# Substitutions in an antibody Fv against a plasmid stabilization protein

## The starting design

The starting design is an antibody Fv modelled against a plasmid stabilization protein from the Microgenomates group, possibly a single domain of it.

Target: MTYQIFYVESVLEDIQRLDNVTKKRLKKKIEIYIKNPLRYASKLISPSLGTYRWRIGNYRVVFDLKDKQVIILKIKHRREIYR

Starting Fv: VH: EVKLHQSGAELVNPGASVKISCKAPGYTFTDYETEWVKQRPGHGLEWIGEIDPEDGETNYNEKFKDKATFTADTSSNTAYMQLSSLTSDDSAVYYCAKKLFEYWGQGTTVTVSS VL: DIELTQSPSSMYASLGERVTITCKASQDVEGELNWFQQKPGKSPKTLIYHTENLEDGVPSRFSGSGSGQDYSLIISSLEFEDMGIYYCLQYFDNPWTFGGGTKLELK

Backbone model:
């Protein structure tokens, strides 16, 4: 089964600011993880921030999963303050 | 089906080095980090660290950064851990595992003679 | 380092009994906790990943729950094959750490 991936606009903008090595690693890991999104995901306690989180190196990827869609809501370094 | 196969038991002298191999024939090796774990009787399990075979990036438990060195050979789908300057405290069973321990190797016993 | 304290350290239980093993973390690990079973002379086997998700091929009598600092592994009805040592692991922060184990023996 194949999941479709969607990025909210703010995430696409944040990705463009990352260095090329980080972007490449994130892209590769996300493409692997969407084949089985829950296998590497933690479930978040506060669903207003998103339902699930992947850990990719020092980055956290927050997403919702609905039907066959993975919706990337945030990509942040683990030390950043979320609003 | 065998997902991870480790090299055989090692009997080594104090001060020597040993290199343990972990072959991943049952999955796409370059897609997933390889985890390394130490188990001594009475001391439980200790995470040593991990390597990403795609780019060679490593992440070590600080306790082991001067003891263990990870490498990976993508042409043979094999991860390696080298343990240096062996002492009796290094006598243990060492495991490799696929990212977040989805599959475990069978273990490699290292015995450091006195 | 995040310390994981498992309780009990060992126990005896009868076939068909409900067994609960707990794992308390020294800080919030945000559900990034796995459970393993190890039988004598064997490598560990993953039972539960990410607090509550059953690994493929693990019997449905196993379940996991918890949040924050407090996590549990439950065996709803003990089988003979369930004897062994059970470990929790947090992967929330480096270094990743294991609990001290819970030895489960048949009464």
């Amino acid at each position: 089964m194949t999941y479709q991936i969607f990025y909210v606009e703010s995430v696409l903008e944040d990705i463009q600011r990352l260095d090329n090595v980080t972007k490449k690693r994130l892209k590769k890991k996300i493409e692997i993880y969407i084949k089985n999104p829950l296998r590497y995901a933690s479930k978040l306690i506060s669903p207003s921030l998103g339902t699930y989180r992947w850990r990719i190196g020092n980055y956290r990827v927050v997403f919702d999963l609905k039907d066959k869609q993975v919706i990337i809501l945030k990509i942040k370094h683990r030390r950043e303050i979320y609003r | 089906e065998v997902k991870l196969h480790q090299s055989g038991a090692e009997l080594v002298n104090p001060g020597a080095s040993v290199k343990i191999s972990c072959k991943a024939p049952g999955y796409t090796f370059t897609d997933y980090e390889t985890e390394w774990v130490k188990q001594r009787p009475g001391h439980g399990l200790e995470w040593i660290g991990e390597i990403d075979p795609e780019d060679g990036e490593t992440n070590y438990n600080e306790k082991f950064k001067d003891k263990a060195t990870f490498t990976a050979d993508t042409s043979s789908n094999t991860a390696y851990m080298q343990l240096s300057s062996l002492t009796s405290d290094d006598s243990a069973v060492y495991y490799c595992a696929k990212k977040l321990f989805e599959y475990w190797g069978q273990g490699t016993t290292v015995t450091v003679s006195s | 380092d995040i310390e994981l304290t498992q309780s009990p350290s060992s126990m005896y239980a009868s076939l068909g009994e409900r067994v609960t093993i707990t794992c308390k973390a020294s800080q919030d690990v945000e559900g990034e906790l796995n459970w393993f079973q190890q039988k004598p002379g064997k490598s560990p086997k993953t039972l539960i990943y990410h607090t509550e998700n059953l690994e493929d091929g693990v019997p449905s009598r196993f379940s996991g729950s918890g949040s924050g600092q407090d996590y549990s592994l439950i065996i709803s009805s003990l089988e003979f094959e369930d004897m062994g040592i059970y470990y929790c692991l947090q992967y929330f922060d480096n270094p990743w750490t294991f609990g001290g184990g819970t030895k489960l023996e048949l009464k």

All structures and binding effects here come from calculation, not experiment, and may be mistaken. Binder residues are marked HC (heavy chain) or LC (light chain) and numbered sequentially along each chain; unmarked residues belong to the target.

The Fv presents acidic loops to a basic surface. HC carboxylates pair with Arg25, Lys28 and Lys29 on a target helix, beside a nonpolar contact with Ile32. Both chains meet Arg39 and Tyr40, and the LC extends past Ser42 to the strand residues Arg53 and Arg55. Each step modifies the running best, initially this design, and is compared with it.

## Step 1: HC Tyr32Val, LC Glu52Asn

HC Tyr32Val replaces a CDR-H1 ring lying against Ile32 and Tyr40, and LC Glu52Asn neutralizes a CDR-L2 acid that grazes Lys43. Computed binding goes down sharply, and the pair is dropped. The variant has no reliable placement on the target, so contacts cannot explain the loss.

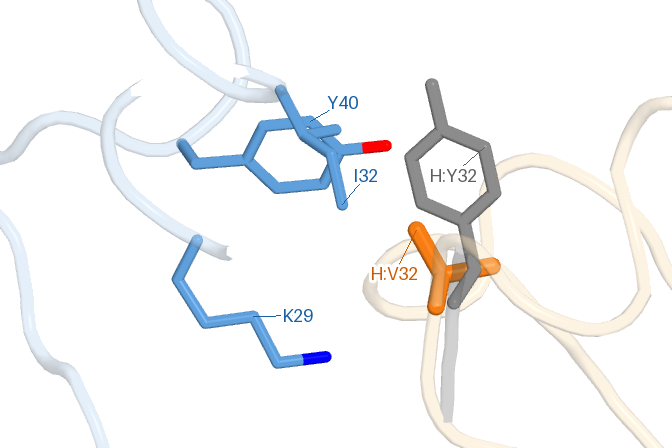
HC Tyr32Val near Lys29, Ile32 and Tyr40, overlaid on the earlier pose, with the old side chain gray, the new one orange and target residues blue. These views use one predicted model apiece and draw its polar contacts as dashes; the text counts only contacts that most of the models share.

## Step 2: LC Glu52Arg, Glu55Pro, Asp93Phe

LC Glu52Arg and LC Asp93Phe replace acids in marginal contact with Lys43 and Arg78, while LC Glu55Pro removes a salt bridge to Arg39. The calculation strongly disfavors the set, which is discarded. The pose is uncertain, but stripping negative charge plausibly suits this basic surface poorly.

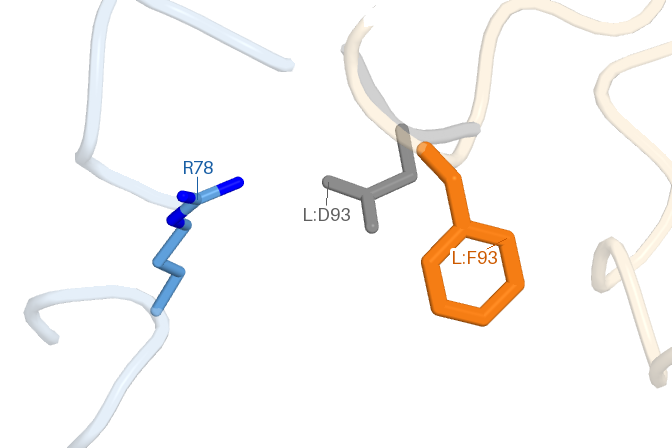
LC Asp93Phe near Arg78, overlaid on the earlier pose.

## Step 3: HC Tyr32Leu, Lys99Pro; LC Tyr91Phe

HC Tyr32Leu and HC Lys99Pro alter side chains resting against Tyr40. LC Tyr91Phe removes a hydroxyl from a CDR-L3 residue whose backbone hydrogen-bonds to Arg55. Predicted affinity falls steeply, and the starting design stays. Without a dependable model, no single substitution can be blamed.

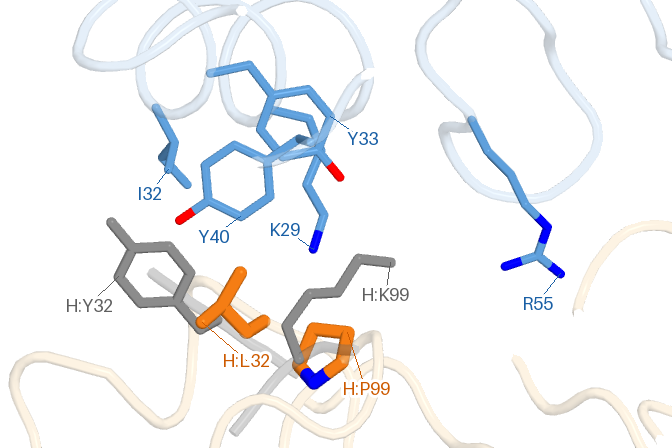
HC Tyr32Leu and HC Lys99Pro with Lys29, Ile32, Tyr33, Tyr40 and Arg55.

## Step 4: HC Glu57Arg, Leu100Trp; LC Gly31Arg

HC Glu57Arg reverses a charge paired with Arg25, and HC Leu100Trp enlarges a CDR-H3 residue that only brushes Arg39 and Tyr40. LC Gly31Arg adds a side chain at a CDR-L1 position without stable contact. Computed binding goes up, and the variant becomes the running best.

HC Trp100 lies against Tyr40 and Arg55, partners well suited to a broad aromatic ring. LC Arg31 hydrogen-bonds to the Lys43 backbone and rests on Ile45. These gains may outweigh the like charge of HC Arg57 against Arg25, though the effects are not separated.

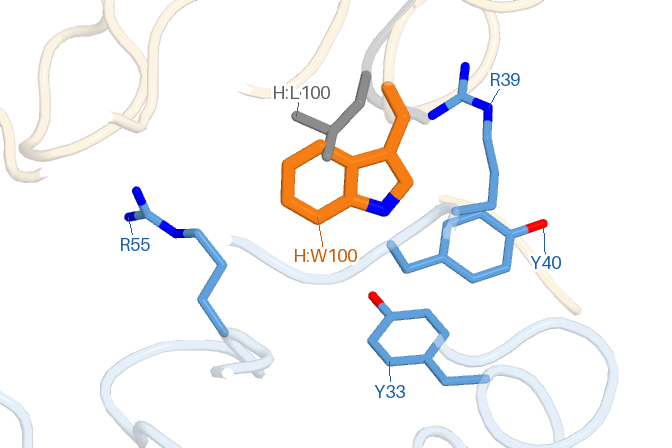
HC Leu100Trp with Tyr33, Arg39, Tyr40 and Arg55.

## Step 5: HC Tyr32Leu, Arg57Lys; LC Tyr91Phe

HC Tyr32Leu removes a ring that now also hydrogen-bonds to Tyr40, HC Arg57Lys changes the cation beside Arg25, and LC Tyr91Phe alters a residue lying against Arg55. The combination is heavily disfavored by the calculation and is not kept. Its binding mode is unresolved, leaving the cause open.

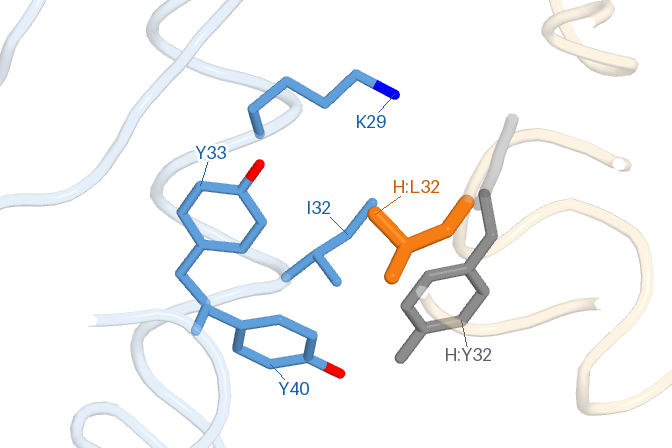
HC Tyr32Leu with Lys29, Ile32, Tyr33 and Tyr40.

## Step 6: LC Glu32Asp, Tyr91Phe

LC Glu32Asp shortens an acid that bonds to Ser42, Arg53 and Arg55, and LC Tyr91Phe again changes the ring beside Arg55. Predicted affinity rises, and both are carried forward.

LC Asp32 retains Ser42 and Arg53, though not Arg55 in this model, and LC Phe91 keeps its backbone bond. New hydrogen bonds link LC Glu30 to Arg53, and LC Arg31 and LC His50 to Ser42. The shorter acid may let CDR-L1 settle closer, but neither substitution is tested alone.

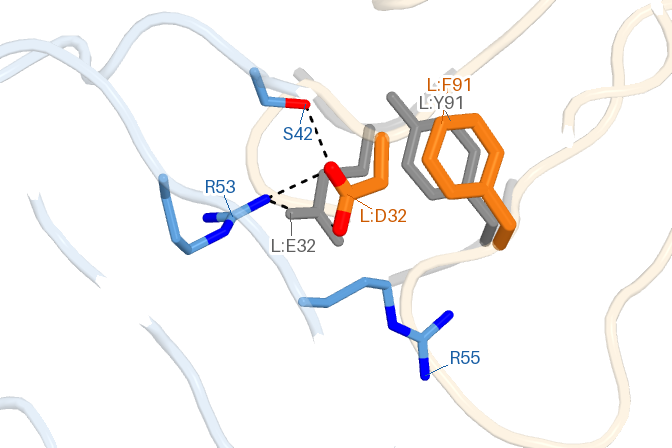
LC Glu32Asp and LC Tyr91Phe with Ser42, Arg53 and Arg55.

## Step 7: HC Tyr32Leu, Glu54Gly

HC Tyr32Leu replaces the ring contacting Ile32 and Tyr40, and HC Glu54Gly deletes a CDR-H2 salt bridge to Lys28. Computed binding is essentially unchanged, so the running best stands. Both new residues only skim the target, while HC Glu102 regains packing against Arg39. The lost interactions appear to contribute little on balance.

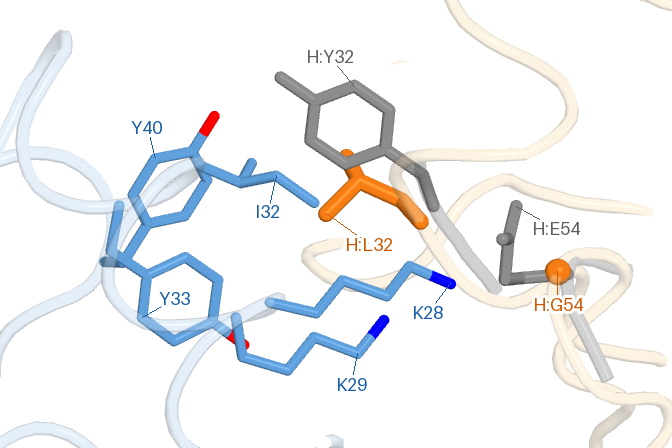
HC Tyr32Leu and HC Glu54Gly with Lys28, Lys29, Ile32, Tyr33 and Tyr40.

## Step 8: HC Glu33Phe, Asp55Tyr; LC Phe92Met

HC Glu33Phe and HC Asp55Tyr put aromatics in place of acids paired with Arg25, the former also with Lys29. LC Phe92Met changes a residue loosely touching Arg55, Arg60 and Arg78. Predicted affinity falls a long way, and the set is rejected. No trustworthy pose emerges; weakening the acidic cluster around Arg25 is a likely cause.

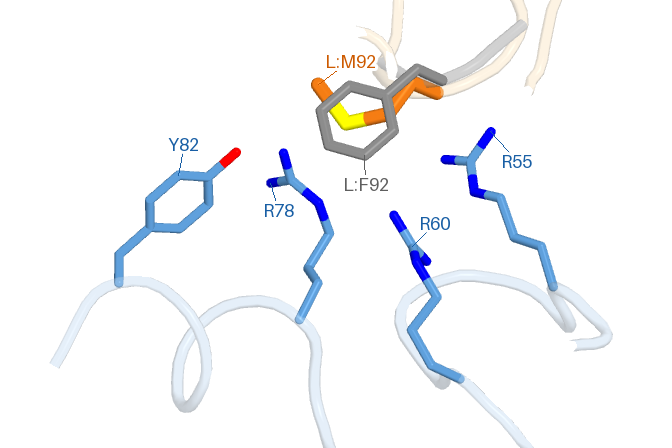
LC Phe92Met with Arg55, Arg60, Arg78 and Tyr82.

## Step 9: HC Thr30Glu, Tyr32Phe; LC His50Trp

HC Thr30Glu changes a residue whose backbone bonds to Lys28, and HC Tyr32Phe removes a hydroxyl near Tyr40. LC His50Trp enlarges a ring fitted against Tyr40, Ala41 and Ser42. Computed binding drops markedly, and nothing is retained. Tryptophan may crowd this stretch of the target, although the pose is too uncertain to tell.

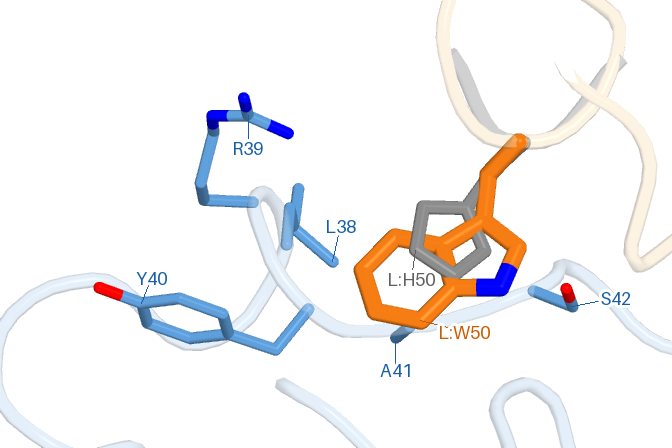
LC His50Trp beside target residues Leu38 to Ser42, overlaid on the earlier pose.

## Step 10: LC Tyr49Trp, Glu55Leu, Phe91Met

LC Tyr49Trp enlarges a framework ring against Arg39, LC Glu55Leu removes a salt bridge to that arginine, and LC Phe91Met alters a residue whose backbone bonds to Arg55. The calculation strongly disfavors this variant, leaving the running best in place.

LC Trp49 reaches Arg39 and Tyr40, and LC Met91 keeps the backbone bond, but LC Leu55 loses contact. Nearby hydrogen bonds to Ala41 and Ser42 also disappear. Extra packing probably cannot replace charge pairing at Arg39.

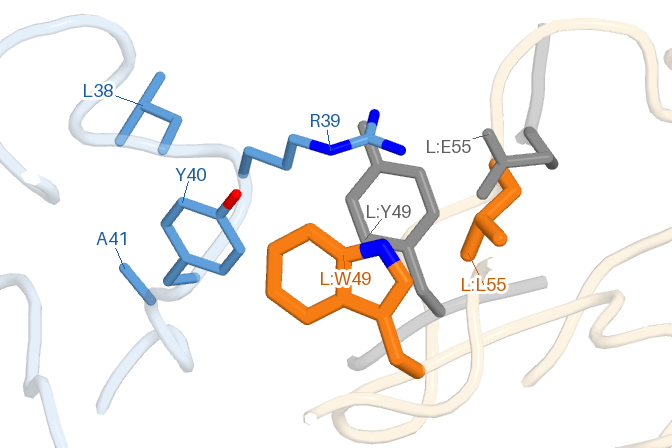
LC Tyr49Trp and LC Glu55Leu with Leu38, Arg39, Tyr40 and Ala41.

## Step 11: HC Tyr32Leu, Glu54Gly, Phe101Val

HC Tyr32Leu and HC Glu54Gly again replace the residues contacting Ile32, Tyr40 and Lys28. HC Phe101Val shrinks a CDR-H3 residue with no stable target contact. The calculation favors the combination, which becomes the running best.

HC Leu32 and HC Gly54 make only faint contact, and HC Val101 has no stable partner. However, HC Lys99 now lies along Arg39, despite their like charges, and hydrogen-bonds to its backbone. HC Phe101Val is the only difference from step 7, so it seems to help indirectly, perhaps by repositioning CDR-H3.

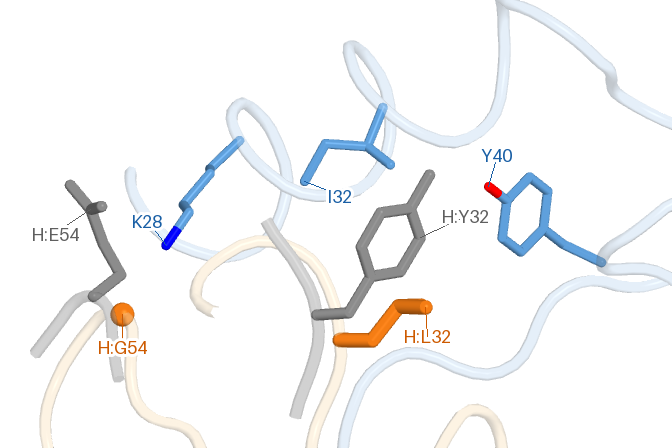
HC Tyr32Leu and HC Glu54Gly with Lys28, Ile32 and Tyr40.

## Step 12: HC Lys99Pro, LC Glu52Asp

HC Lys99Pro removes the side chain along Arg39 and Tyr40, and LC Glu52Asp shortens the acid grazing Lys43. Predicted affinity holds level, and the pair is not adopted. Neither new residue keeps a target contact. Relief of repulsion with Arg39 may offset the lost hydrogen bond and packing.

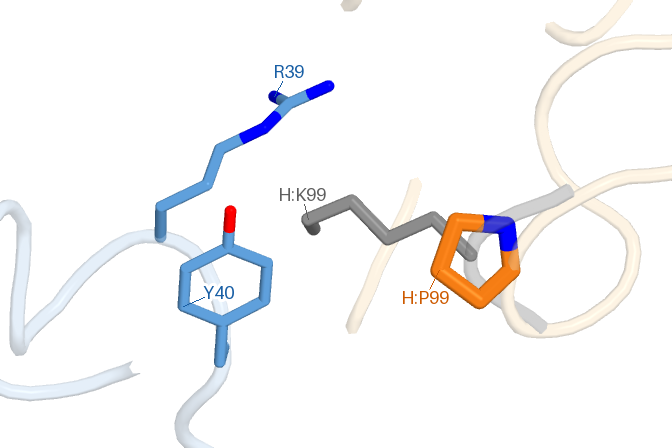
HC Lys99Pro with Arg39 and Tyr40.

## Step 13: HC Asp31Ser, Tyr103Leu; LC Asn53Asp

HC Asp31Ser changes a residue that rests on Ile32 and bonds to Lys29 through its backbone. HC Tyr103Leu removes a hydrogen bond to Arg39, and LC Asn53Asp adds charge at a position without stable contact. Computed binding goes far down, and the set is dropped. Either HC change could matter, but no reliable structure distinguishes them.

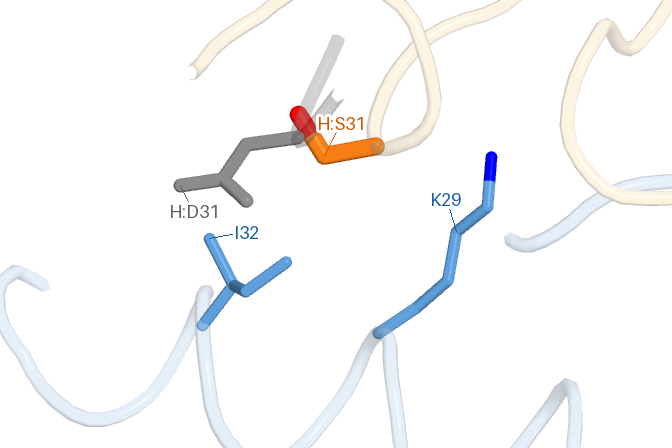
HC Asp31Ser with Lys29 and Ile32.

## Step 14: HC Asp31Asn; LC Phe91Val, Asp93Ala

HC Asp31Asn neutralizes the acid beside Lys29 and Ile32, LC Phe91Val removes a ring against Arg55, and LC Asp93Ala deletes what is now a salt bridge to Arg78. A large fall in predicted affinity rules the variant out.

HC Asn31 keeps Ile32 but not the Lys29 bond, LC Val91 retains only its backbone bond, and LC Ala93 loses contact. CDR-H3 also loosens from Arg39 and Arg55. Lost charge and lost packing probably both contribute.

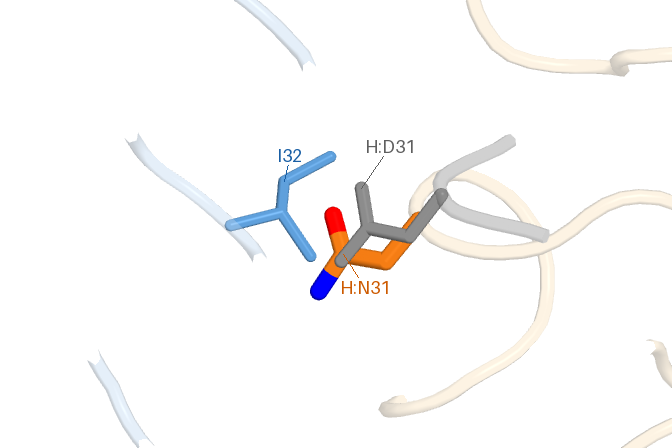
HC Asp31Asn with Ile32.

## Step 15: LC Tyr49Ala, Glu52Asp

LC Tyr49Ala truncates a side chain that both packs against and hydrogen-bonds to Arg39, and LC Glu52Asp again shortens the acid near Lys43. Computed binding goes down, so neither is kept. Both positions lose contact, and HC Asp55 releases Arg25. Since LC Glu52Asp appears tolerated in step 12, the missing tyrosine is the likelier cause.

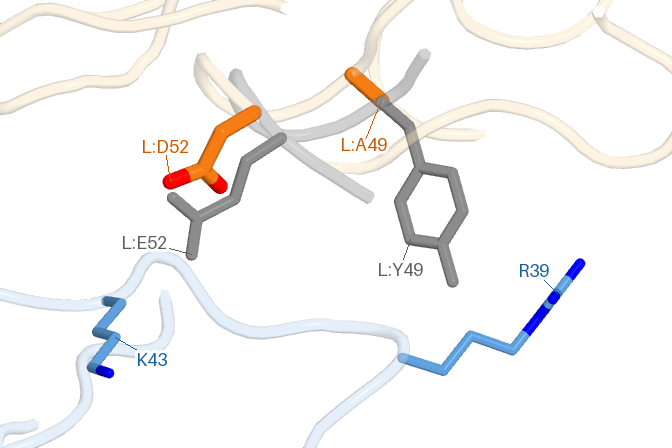
LC Tyr49Ala and LC Glu52Asp with Arg39 and Lys43.

## Step 16: HC Thr30Asp, Lys99Ile; LC His50Met

HC Thr30Asp alters a residue brushing Lys28, HC Lys99Ile replaces the lysine along Arg39 and Tyr40, and LC His50Met removes a ring that contacts Ala41 and bonds to Ser42. The set is strongly disfavored by the calculation and discarded.

HC Asp30 gains a backbone bond to Lys28, HC Ile99 scarcely reaches Arg39, and LC Met50 packs against Tyr40 and Ala41 without bonding to Ser42. HC Trp100 leaves Tyr33 and Arg55, and HC Tyr103 releases Arg39. Step 12 tolerates losing both the lysine and the Ser42 bond, so this wider rearrangement may matter more.

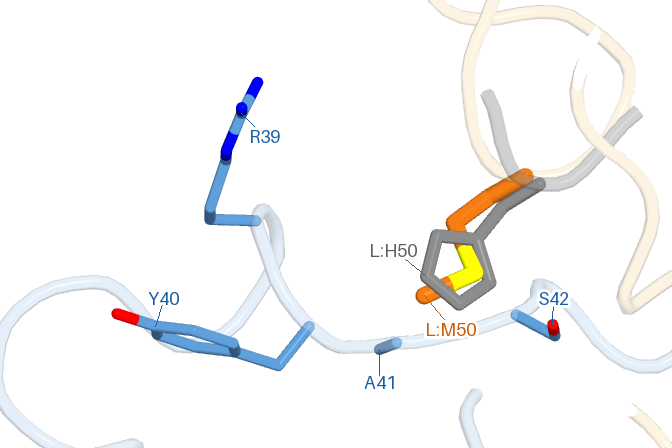
LC His50Met with Arg39, Tyr40, Ala41 and Ser42.

## Step 17: HC Lys99Asn, Tyr103His; LC Asp32Pro

HC Lys99Asn and HC Tyr103His change residues hydrogen-bonded to Arg39. LC Asp32Pro removes an acid that in the running best engages Ser42, Arg53 and Arg55. Predicted affinity falls sharply, and the running best stands. The pose is undetermined, but proline cannot supply the acid's interactions and may distort CDR-L1.

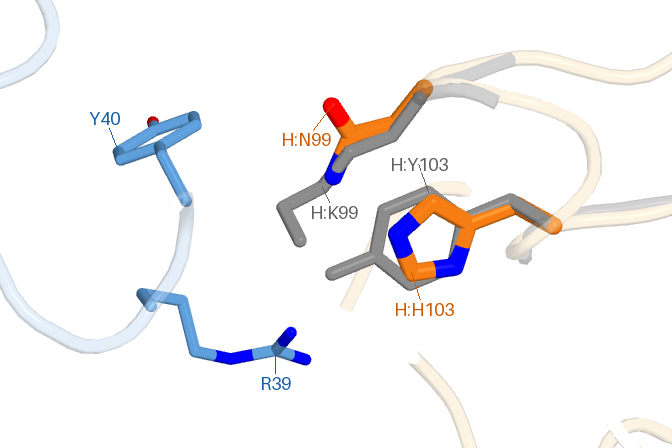
HC Lys99Asn and HC Tyr103His near Arg39 and Tyr40, overlaid on the earlier pose.

## Step 18: HC Tyr103Phe; LC Arg31Lys, Tyr49Arg

HC Tyr103Phe and LC Tyr49Arg replace tyrosines hydrogen-bonded to Arg39, and LC Arg31Lys changes the residue contacting Ile45 and the Lys43 backbone. Computed binding goes down substantially, and the variant is set aside.

HC Phe103 and LC Arg49 lose target contact, LC Lys31 keeps only Ile45, and LC Asp32 and LC His50 no longer bond to Ser42. The loss probably reflects this depleted hydrogen-bond network, perhaps with repulsion between LC Arg49 and Arg39.

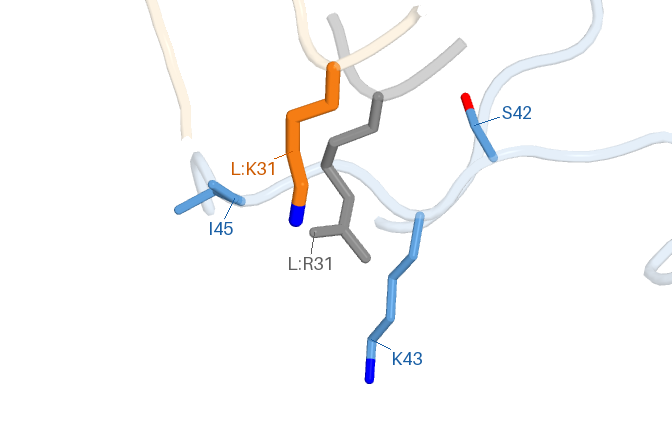
LC Arg31Lys with Ser42, Lys43 and Ile45.

## The final design

The overall best is the design from step 11: VH: EVKLHQSGAELVNPGASVKISCKAPGYTFTDLETEWVKQRPGHGLEWIGEIDPGDGRTNYNEKFKDKATFTADTSSNTAYMQLSSLTSDDSAVYYCAKKWVEYWGQGTTVTVSS VL: DIELTQSPSSMYASLGERVTITCKASQDVERDLNWFQQKPGKSPKTLIYHTENLEDGVPSRFSGSGSGQDYSLIISSLEFEDMGIYYCLQFFDNPWTFGGGTKLELK

It carries HC Tyr32Leu, Glu54Gly, Glu57Arg, Leu100Trp and Phe101Val, with LC Gly31Arg, Glu32Asp and Tyr91Phe. Its predicted affinity is far above that of the starting design, and its modelled interface is moderately confident.

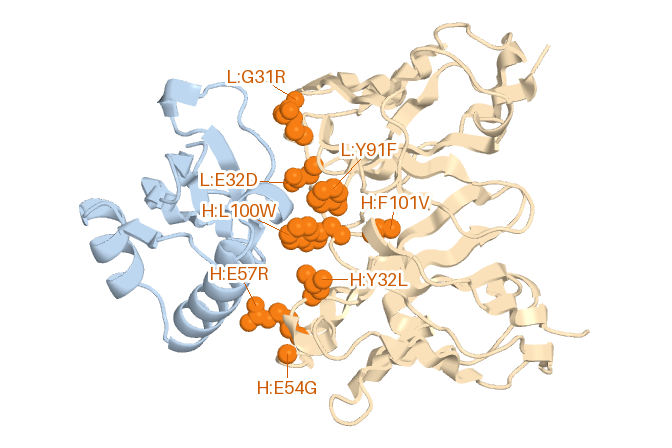
The final complex, with the target pale blue, the binder pale orange and side chains that differ from the start as orange spheres.

## What the predictions favor against this target

The predictions favor acids facing the target's basic groups: HC Glu33, Asp52 and Asp55 at the Arg25 and Lys29 patch, LC Glu30 and Asp32 at the Arg53 and Arg55 patch, and LC Asp93 at Arg78. Arg39 is best served by both carboxylates (HC Glu102, LC Glu55) and hydrogen-bonding tyrosines (HC Tyr103, LC Tyr49).

Between these charges, the favored design places a large aromatic, HC Trp100, against Tyr33, Tyr40 and Arg55, with LC Phe91 also against Arg55. The loop from Ala41 to Ile45 takes a compact polar ring at LC His50 and a long hydrogen-bond donor at LC Arg31. A smaller residue at HC position 101 appears helpful, while the HC Tyr32 ring and the HC Glu54 salt bridge seem dispensable.

The calculation disfavors variants that swap the central acids for nonpolar residues, alter the tyrosines around Arg39 or replace LC His50. Because substitutions are tested in combination, these preferences for individual positions remain inferences.